# Refining a minibinder against a putative endonuclease

A lone tyrosine, carried on a β-strand, stands out in a binding site otherwise crowded with arginines and lysines. It belongs to the target, a putative endonuclease from Gammaproteobacteria, whose sequence here may be a single domain. The binder is a helical miniprotein of 66 residues.

Target sequence: MEKEAACQWHLYVIEMANGALYTGITTDVERRLAEHRAGRGAKALRGKGPLQLVYQQAVGDRGEALRLEAGVKRLSAQGKRRWMAERRVKA

Starting binder: SRRLKLLEEFEQALDDGYDALRDLLAEVVAKYPRDDERYKAYYALIMAGGKSIDEMMEKVRKLMAQ

Predicted starting complex, target first:
Amino acid sequence: MEKEAACQWHLYVIEMANGALYTGITTDVERRLAEHRAGRGAKALRGKGPLQLVYQQAVGDRGEALRLEAGVKRLSAQGKRRWMAERRVKA
Amino acid sequence: SRRLKLLEEFEQALDDGYDALRDLLAEVVAKYPRDDERYKAYYALIMAGGKSIDEMMEKVRKLMAQ
């Protein structure tokens, strides 16, 4: 958690080279993606490149983002893809 | 340098700590409704852990900037 709880937090989903999905939160998606790509981010993403950002949304404060992330992390890969597709249709 | 490498290792360890706390939260959310006392207690521990990591990360990053 790189910023204060009152900052604007985003949820994002990264697709790994093998098709697996990683769910995370951050205050700055571009910076965090760069950290992951450089091998300075999540252990689970090391050596799993190329990494593709497949989903991003603004959430709110840190607590809201943590709760949403926890819910999305529970989903299977297929569940995550369905969850993301439902949100794109709403736009 | 050896100093910068050690600071980078600290930063990575703290980042791994955040990941672990978020995975624990996913387990808590899966097991308990939000109004359960166990949910509330575990959520509070997770948030406190995150805040401690925030403070340590700030110190590490200040040292890296020197």

Every structure and outcome here comes from prediction, and none from experiment. Each variant applies one or more swaps to the parent, meaning the best design so far, and is compared with it. Swaps always refer to the binder.

## 1. Y18M + R22Q

Predicted binding for Y18M + R22Q shows a loss relative to the parent. Both positions lie on the binder's first helix. Y18 packs against the target's M1 and hydrogen-bonds to its backbone, whereas methionine only grazes the target's R62.

The binder's R22 hydrogen-bonds to the target's tyrosine, Y22, lies against I25, L66 and E69, and forms a salt bridge with E69. The shorter, neutral glutamine keeps only the packing on E69. New contacts elsewhere, including a backbone hydrogen bond from binder G50 to target R62, do not compensate. Either swap could be responsible.

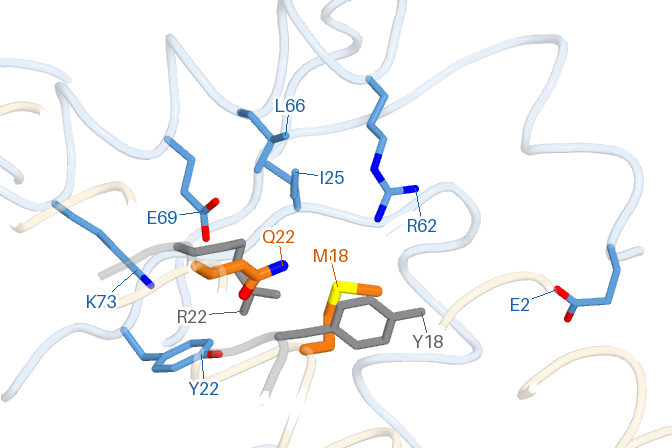
Y18M + R22Q near target Y22, R62, L66 and E69, with old side chains in gray, new ones in orange and target residues in blue. The close-ups each come from a single predicted structure, whose polar contacts are dashed; some don't hold up in repeat predictions, and the text doesn't count them.

## 2. R22K

Against the target, the R22K form is predicted to perform far worse than the parent. The complex has no reliable placement, so lysine's contacts cannot be read. Because lysine keeps the positive charge, charge alone seems insufficient. Arginine's longer reach and broad guanidinium group probably let it engage the target's Y22 and E69 together.

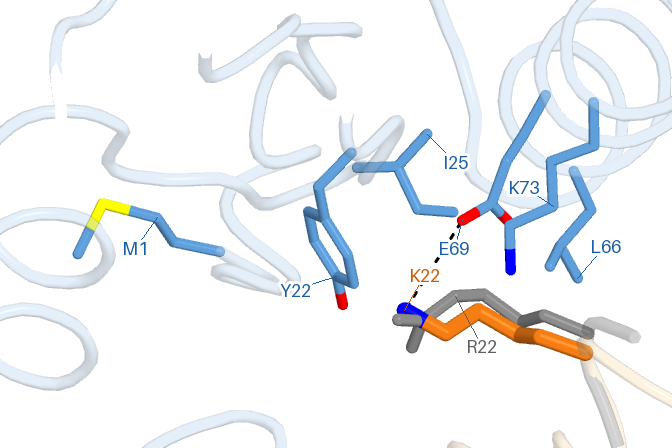
R22K with target Y22, I25, L66, E69 and K73.

## 3. A30Q

The prediction classes A30Q as strongly affinity-reducing. In the parent, this first-helix alanine rests against the target's R74. With glutamine, no convincing binding arrangement emerges. A longer polar side chain may crowd a spot that suits a methyl group.

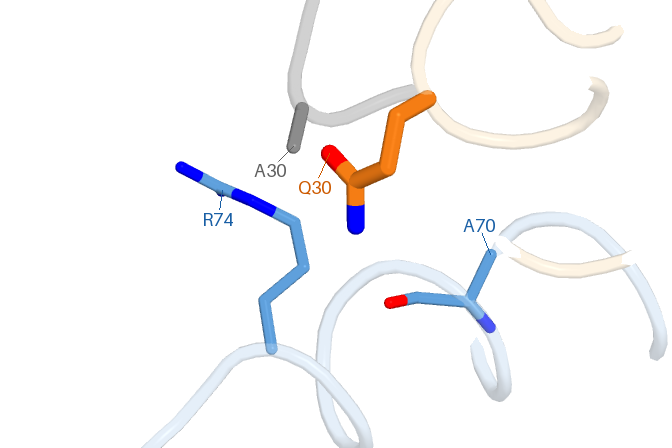
A30Q laid onto the parent's pose, beside target A70 and R74.

## 4. R22W

Set beside the parent, R22W is expected to bind far more weakly, and its position on the target is uncertain. Tryptophan offers ample packing surface, but it is rigid and cannot form arginine's salt bridge with the target's E69. Bulk appears to be no substitute for a flexible chain with a charged tip.

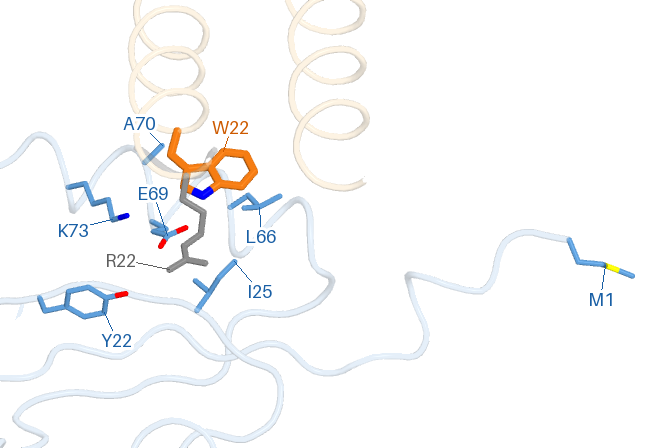
R22W among target Y22, I25, L66, E69, A70 and K73.

## 5. L25V

For L25V, the computed result is a large loss in binding. L25, on the first helix, covers the target's L66 and A70, a nonpolar patch amid the charges. The valine variant yields no dependable complex. Valine is also hydrophobic, but it probably falls short of the patch, and its branching near the backbone suits a helix less well.

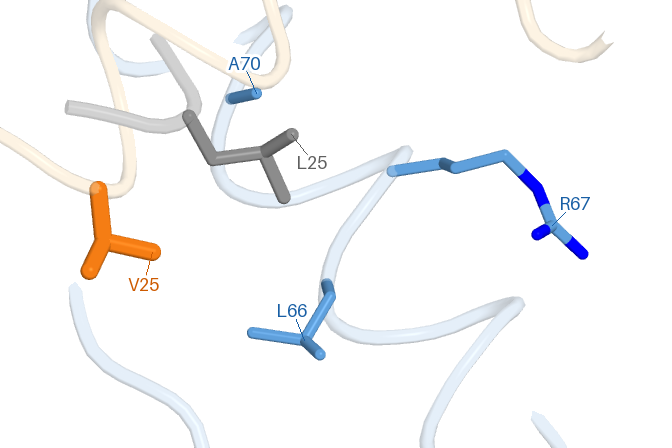
L25V facing target L66, R67 and A70.

## 6. M47Q

The M47Q form fares worse than the parent in the prediction. M47 reaches from the binder's second helix to the target's L66. Glutamine is similar in size, yet leaves the docking unresolved. A plausible cause is that its amide needs hydrogen-bond partners, which a leucine side chain cannot supply.

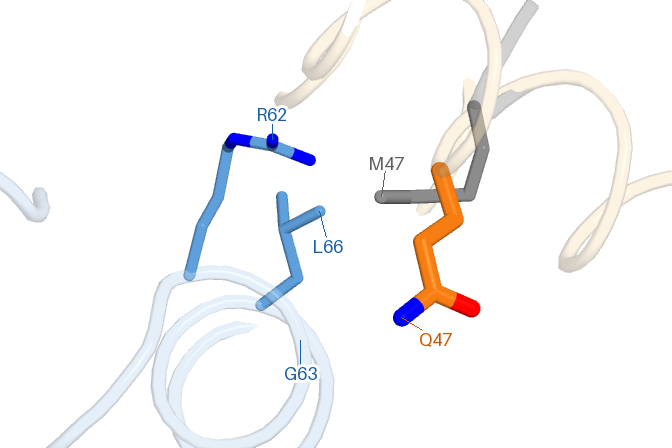
M47Q near target R62, G63 and L66.

## 7. L25A

L25A falls firmly among the swaps predicted to reduce affinity, with a large drop. Again no trustworthy pose is found. Alanine favors helices, so the weakness it shares with valine is probably lack of reach: neither fills leucine's space over the target's L66 and A70.

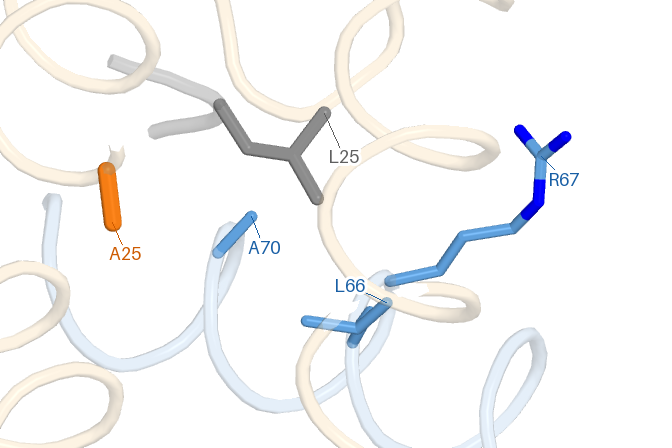
L25A laid onto the parent's pose, opposite target L66, R67 and A70.

## 8. D16R

Between D16R and the parent, the variant is modelled as by far the weaker binder. D16, on the first helix, packs against the target's K43 and forms a salt bridge with R46. With arginine, the binder cannot be placed with confidence. Reversing the charge likely turns attraction to this basic region into repulsion.

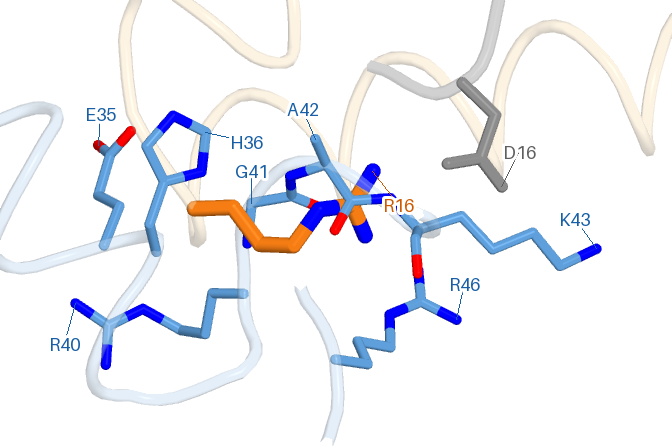
D16R laid onto the parent's pose, near target R40, K43 and R46.

## 9. V29D

Predicted binding for V29D shows a large gain over the parent. Valine, on the first helix, simply packs on the target's A70. Aspartate keeps that contact and adds a salt bridge to R74, the likely source of the gain. Elsewhere, binder Y18 loses its packing on target M1, and binder M47 moves from L66 to G63.

A nonpolar contact can thus be worth revisiting when a target charge lies just beyond it. V29D becomes the parent.

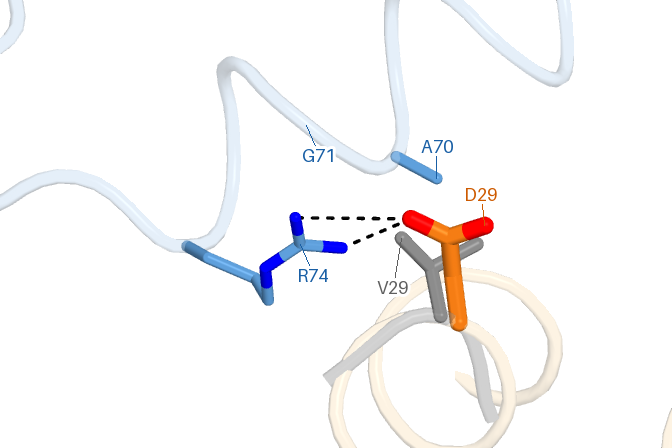
V29D beside target A70, G71 and R74.

## 10. R61Q

The R61Q form is predicted to perform on a par with the parent. R61, on the second helix, only brushes the target's E35, and glutamine makes no lasting contact. Binder Q12 also stops packing on target R46, without evident cost. Position 61 seems peripheral, and the swap is not kept.

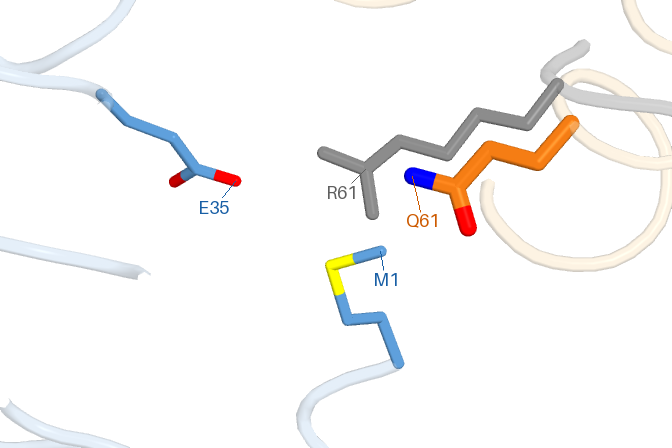
R61Q with target M1 and E35.

## 11. Q12L

The computed verdict on Q12L is affinity-reducing. Q12, on the first helix, hydrogen-bonds to the target's G41 backbone and to R46, against which it also packs. Leucine trades all this for packing on R40. This target loop exposes polar groups, which an amide presumably satisfies better than a hydrocarbon.

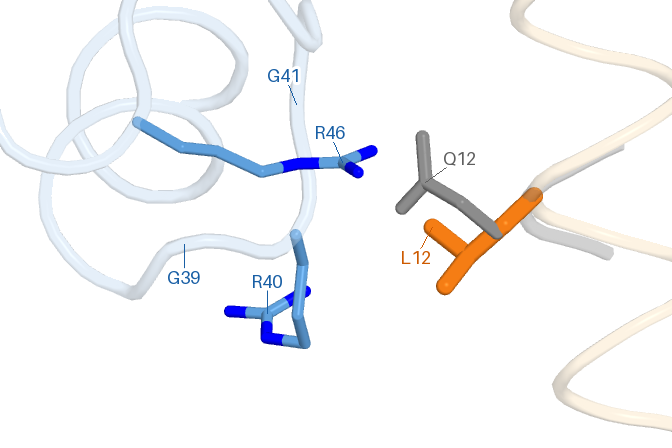
Q12L against target G39, R40, G41 and R46.

## 12. Y18E

Compared with the parent, Y18E is expected to bind more weakly. Tyrosine now makes only glancing contact with the target's R62, and glutamate forms a salt bridge there. However, the binder's R22 loses its hydrogen bond to target Y22 and bonds to the I25 backbone instead, while binder M47 returns from G63 to L66. The rearrangement may cost more than the salt bridge earns, though the contacts do not settle this.

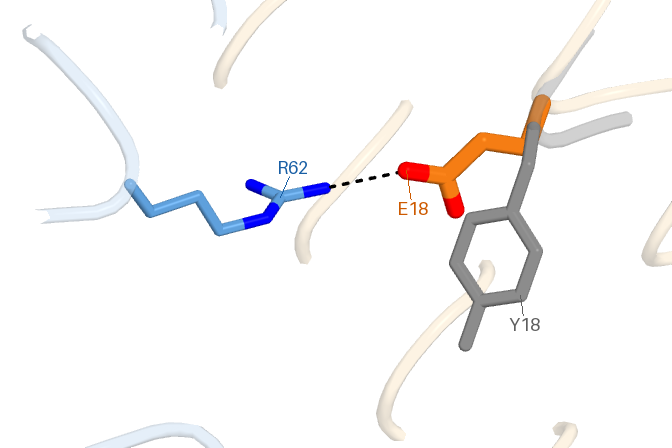
Y18E next to target R62.

## 13. D29Y + R34W

For D29Y + R34W, the predicted result is a large loss of binding. Tyrosine packs on the target's A70 and G71 but gives up the salt bridge to R74. R34, in a binder loop, lies against the target's R67 despite their like charges, whereas tryptophan finds no steady partner. Binder Y43 also loses its packing on R67. Removing an apparent repulsion brings no net benefit here, although the swaps' effects cannot be separated.

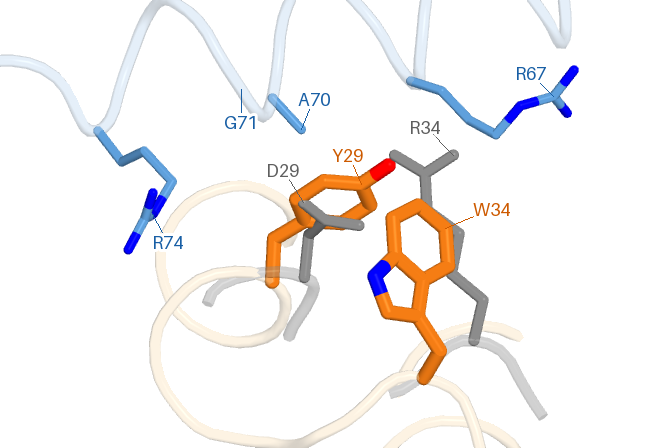
D29Y + R34W near target R67, A70, G71 and R74.

## 14. D16Y + R61L

In the prediction, the D16Y + R61L form performs far worse than the parent. D16 touches the target's K43 and R46 only lightly in this parent, and tyrosine has no stable contact. Leucine at 61 skims target E35, as arginine does.

The whole binder shifts, and its Q12 loses the hydrogen bonds to target G41 and R46, packing on K43 instead. The earlier D16R and R61Q results make the missing negative charge at 16 the likelier cause, but neither present swap is tested alone.

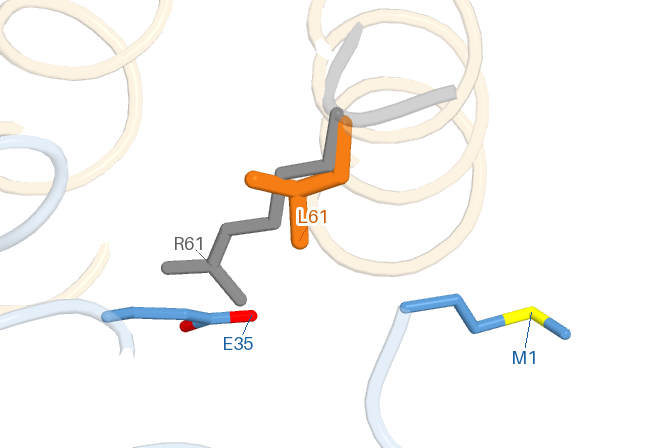
R61L with target M1 and E35, with the old binder laid onto the new pose.

## 15. Y43F

Y43F is classed as affinity-enhancing by the prediction. The binder's Y43, on the second helix, packs against the target's R67 and hydrogen-bonds to it. Phenylalanine lacks the hydroxyl and loses that bond, but packs on both R67 and G63. Some packing by binder Q12, A26 and A30 also disappears.

The plain ring may settle more comfortably against the target helix, though the contacts explain the gain only partly. Y43F joins V29D in the parent.

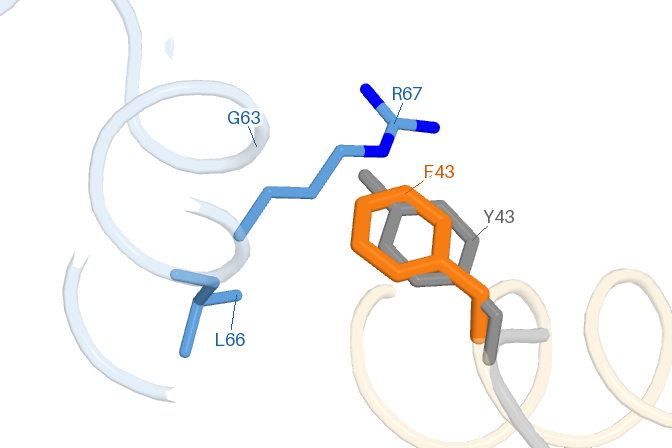
Y43F against target G63, L66 and R67.

## 16. D29Y

Next to the parent, D29Y is modelled as the weaker binder. Tyrosine again covers the target's A70 and G71 at the expense of the R74 salt bridge. Binder R34 also loses a hydrogen bond to the target's R67 backbone, while binder Q12 and A30 regain packing.

With the swap now isolated, aspartate's charge appears more valuable than a ring's extra surface. The larger loss in variant 13 suggests that R34W contributed there, although the parents differ.

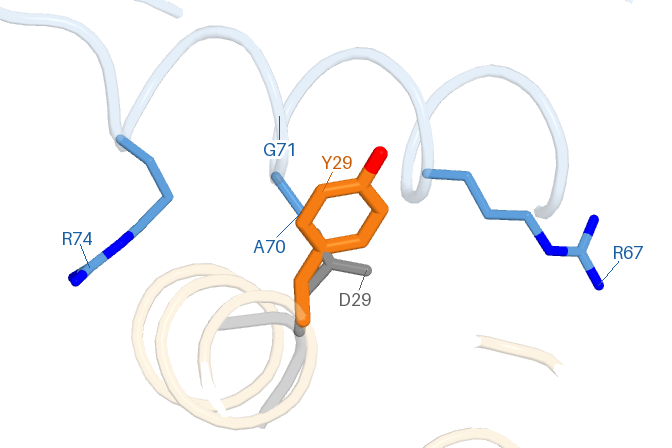
D29Y near target R67, A70, G71 and R74.

## 17. D19E + G50L

Predicted binding for D19E + G50L shows a gain over the parent. D19, on the first helix, only grazes the target's Y22, R32, A42 and K43. Glutamate, longer by a methylene, hydrogen-bonds to Y22, packs on Y22 and A42, and forms a salt bridge with R32.

On the second helix, G50 scarcely meets target R62, whereas leucine packs on L66 and may also steady the helix. Both swaps plausibly turn near misses into contacts, so neither can take sole credit. Both pass into the parent.

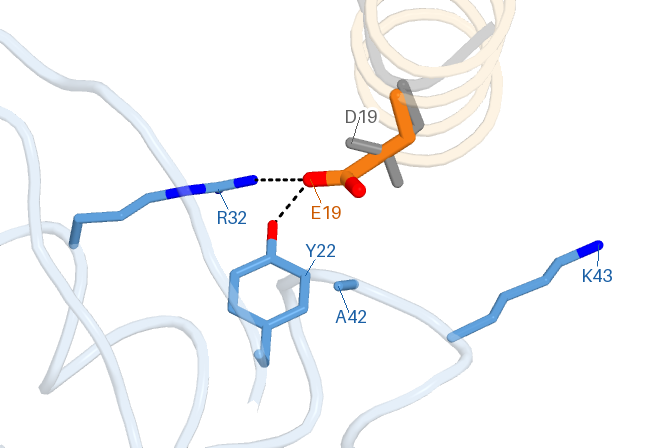
D19E among target Y22, R32, A42 and K43.

## 18. R22N + D29E

The R22N + D29E form is predicted to perform far worse than the parent. Asparagine hydrogen-bonds to and packs on the target's E69, but loses arginine's salt bridge there and its contacts with Y22 and L66. Glutamate at 29 keeps the negative charge yet only skirts target R67, A70 and R74. Binder E19 also switches its salt bridge from target R32 to K73.

Either swap could contribute. The lengthening that adds contacts at 19 removes them at 29, suggesting that reach must be matched position by position.

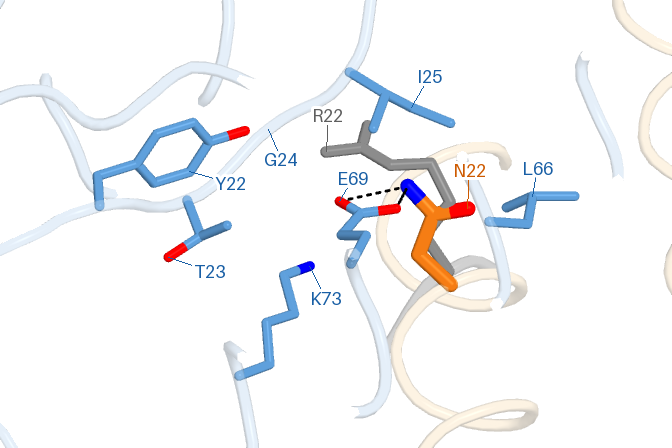
R22N near target Y22, I25, L66, E69 and K73.

## What this target wants

The best design is variant 17, which carries D19E + V29D + Y43F + G50L. It is predicted to bind far better than the starting design, with a confidently modelled interface.

Final binder: SRRLKLLEEFEQALDDGYEALRDLLAEVDAKYPRDDERYKAYFALIMAGLKSIDEMMEKVRKLMAQ

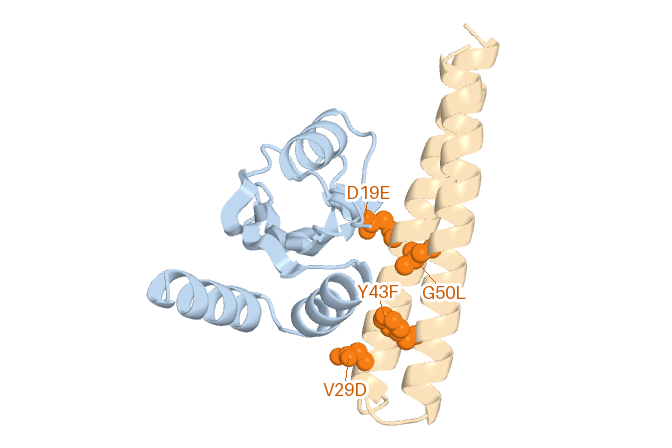
The final complex, with the target in pale blue, the binder in pale orange and the side chains that differ from the start as orange spheres.

The predictions favor arginine at binder position 22, linking the target's Y22, L66 and E69 despite the nearby positive charges of R32 and K73. Every variant that replaces it fares worse.

Around that arginine, they favor acids of suitable length: aspartate at 29 for the target's R74, aspartate at 16 for K43 and, on the evidence of a paired swap, glutamate at 19 for Y22 and R32. Binder D15, D23 and D54 form salt bridges with target R32, K73 and R62, but are untested. Glutamine at 12 suits the target loop around G41 and R46.

Along the target's G63 to A70 stretch, the predictions favor nonpolar packing from binder L25, F43, M47 and probably L50. Alanine at 30 and arginine at 34 look worth keeping, while position 61 tolerates glutamine.

They disfavor shortening L25, enlarging A30, making M47 polar, reversing the charge at 16, and trading the polar contacts at 12 or 29 for bulk. As Y18E shows, even a new salt bridge need not improve predicted binding, so each swap is best judged by what happens across the whole interface.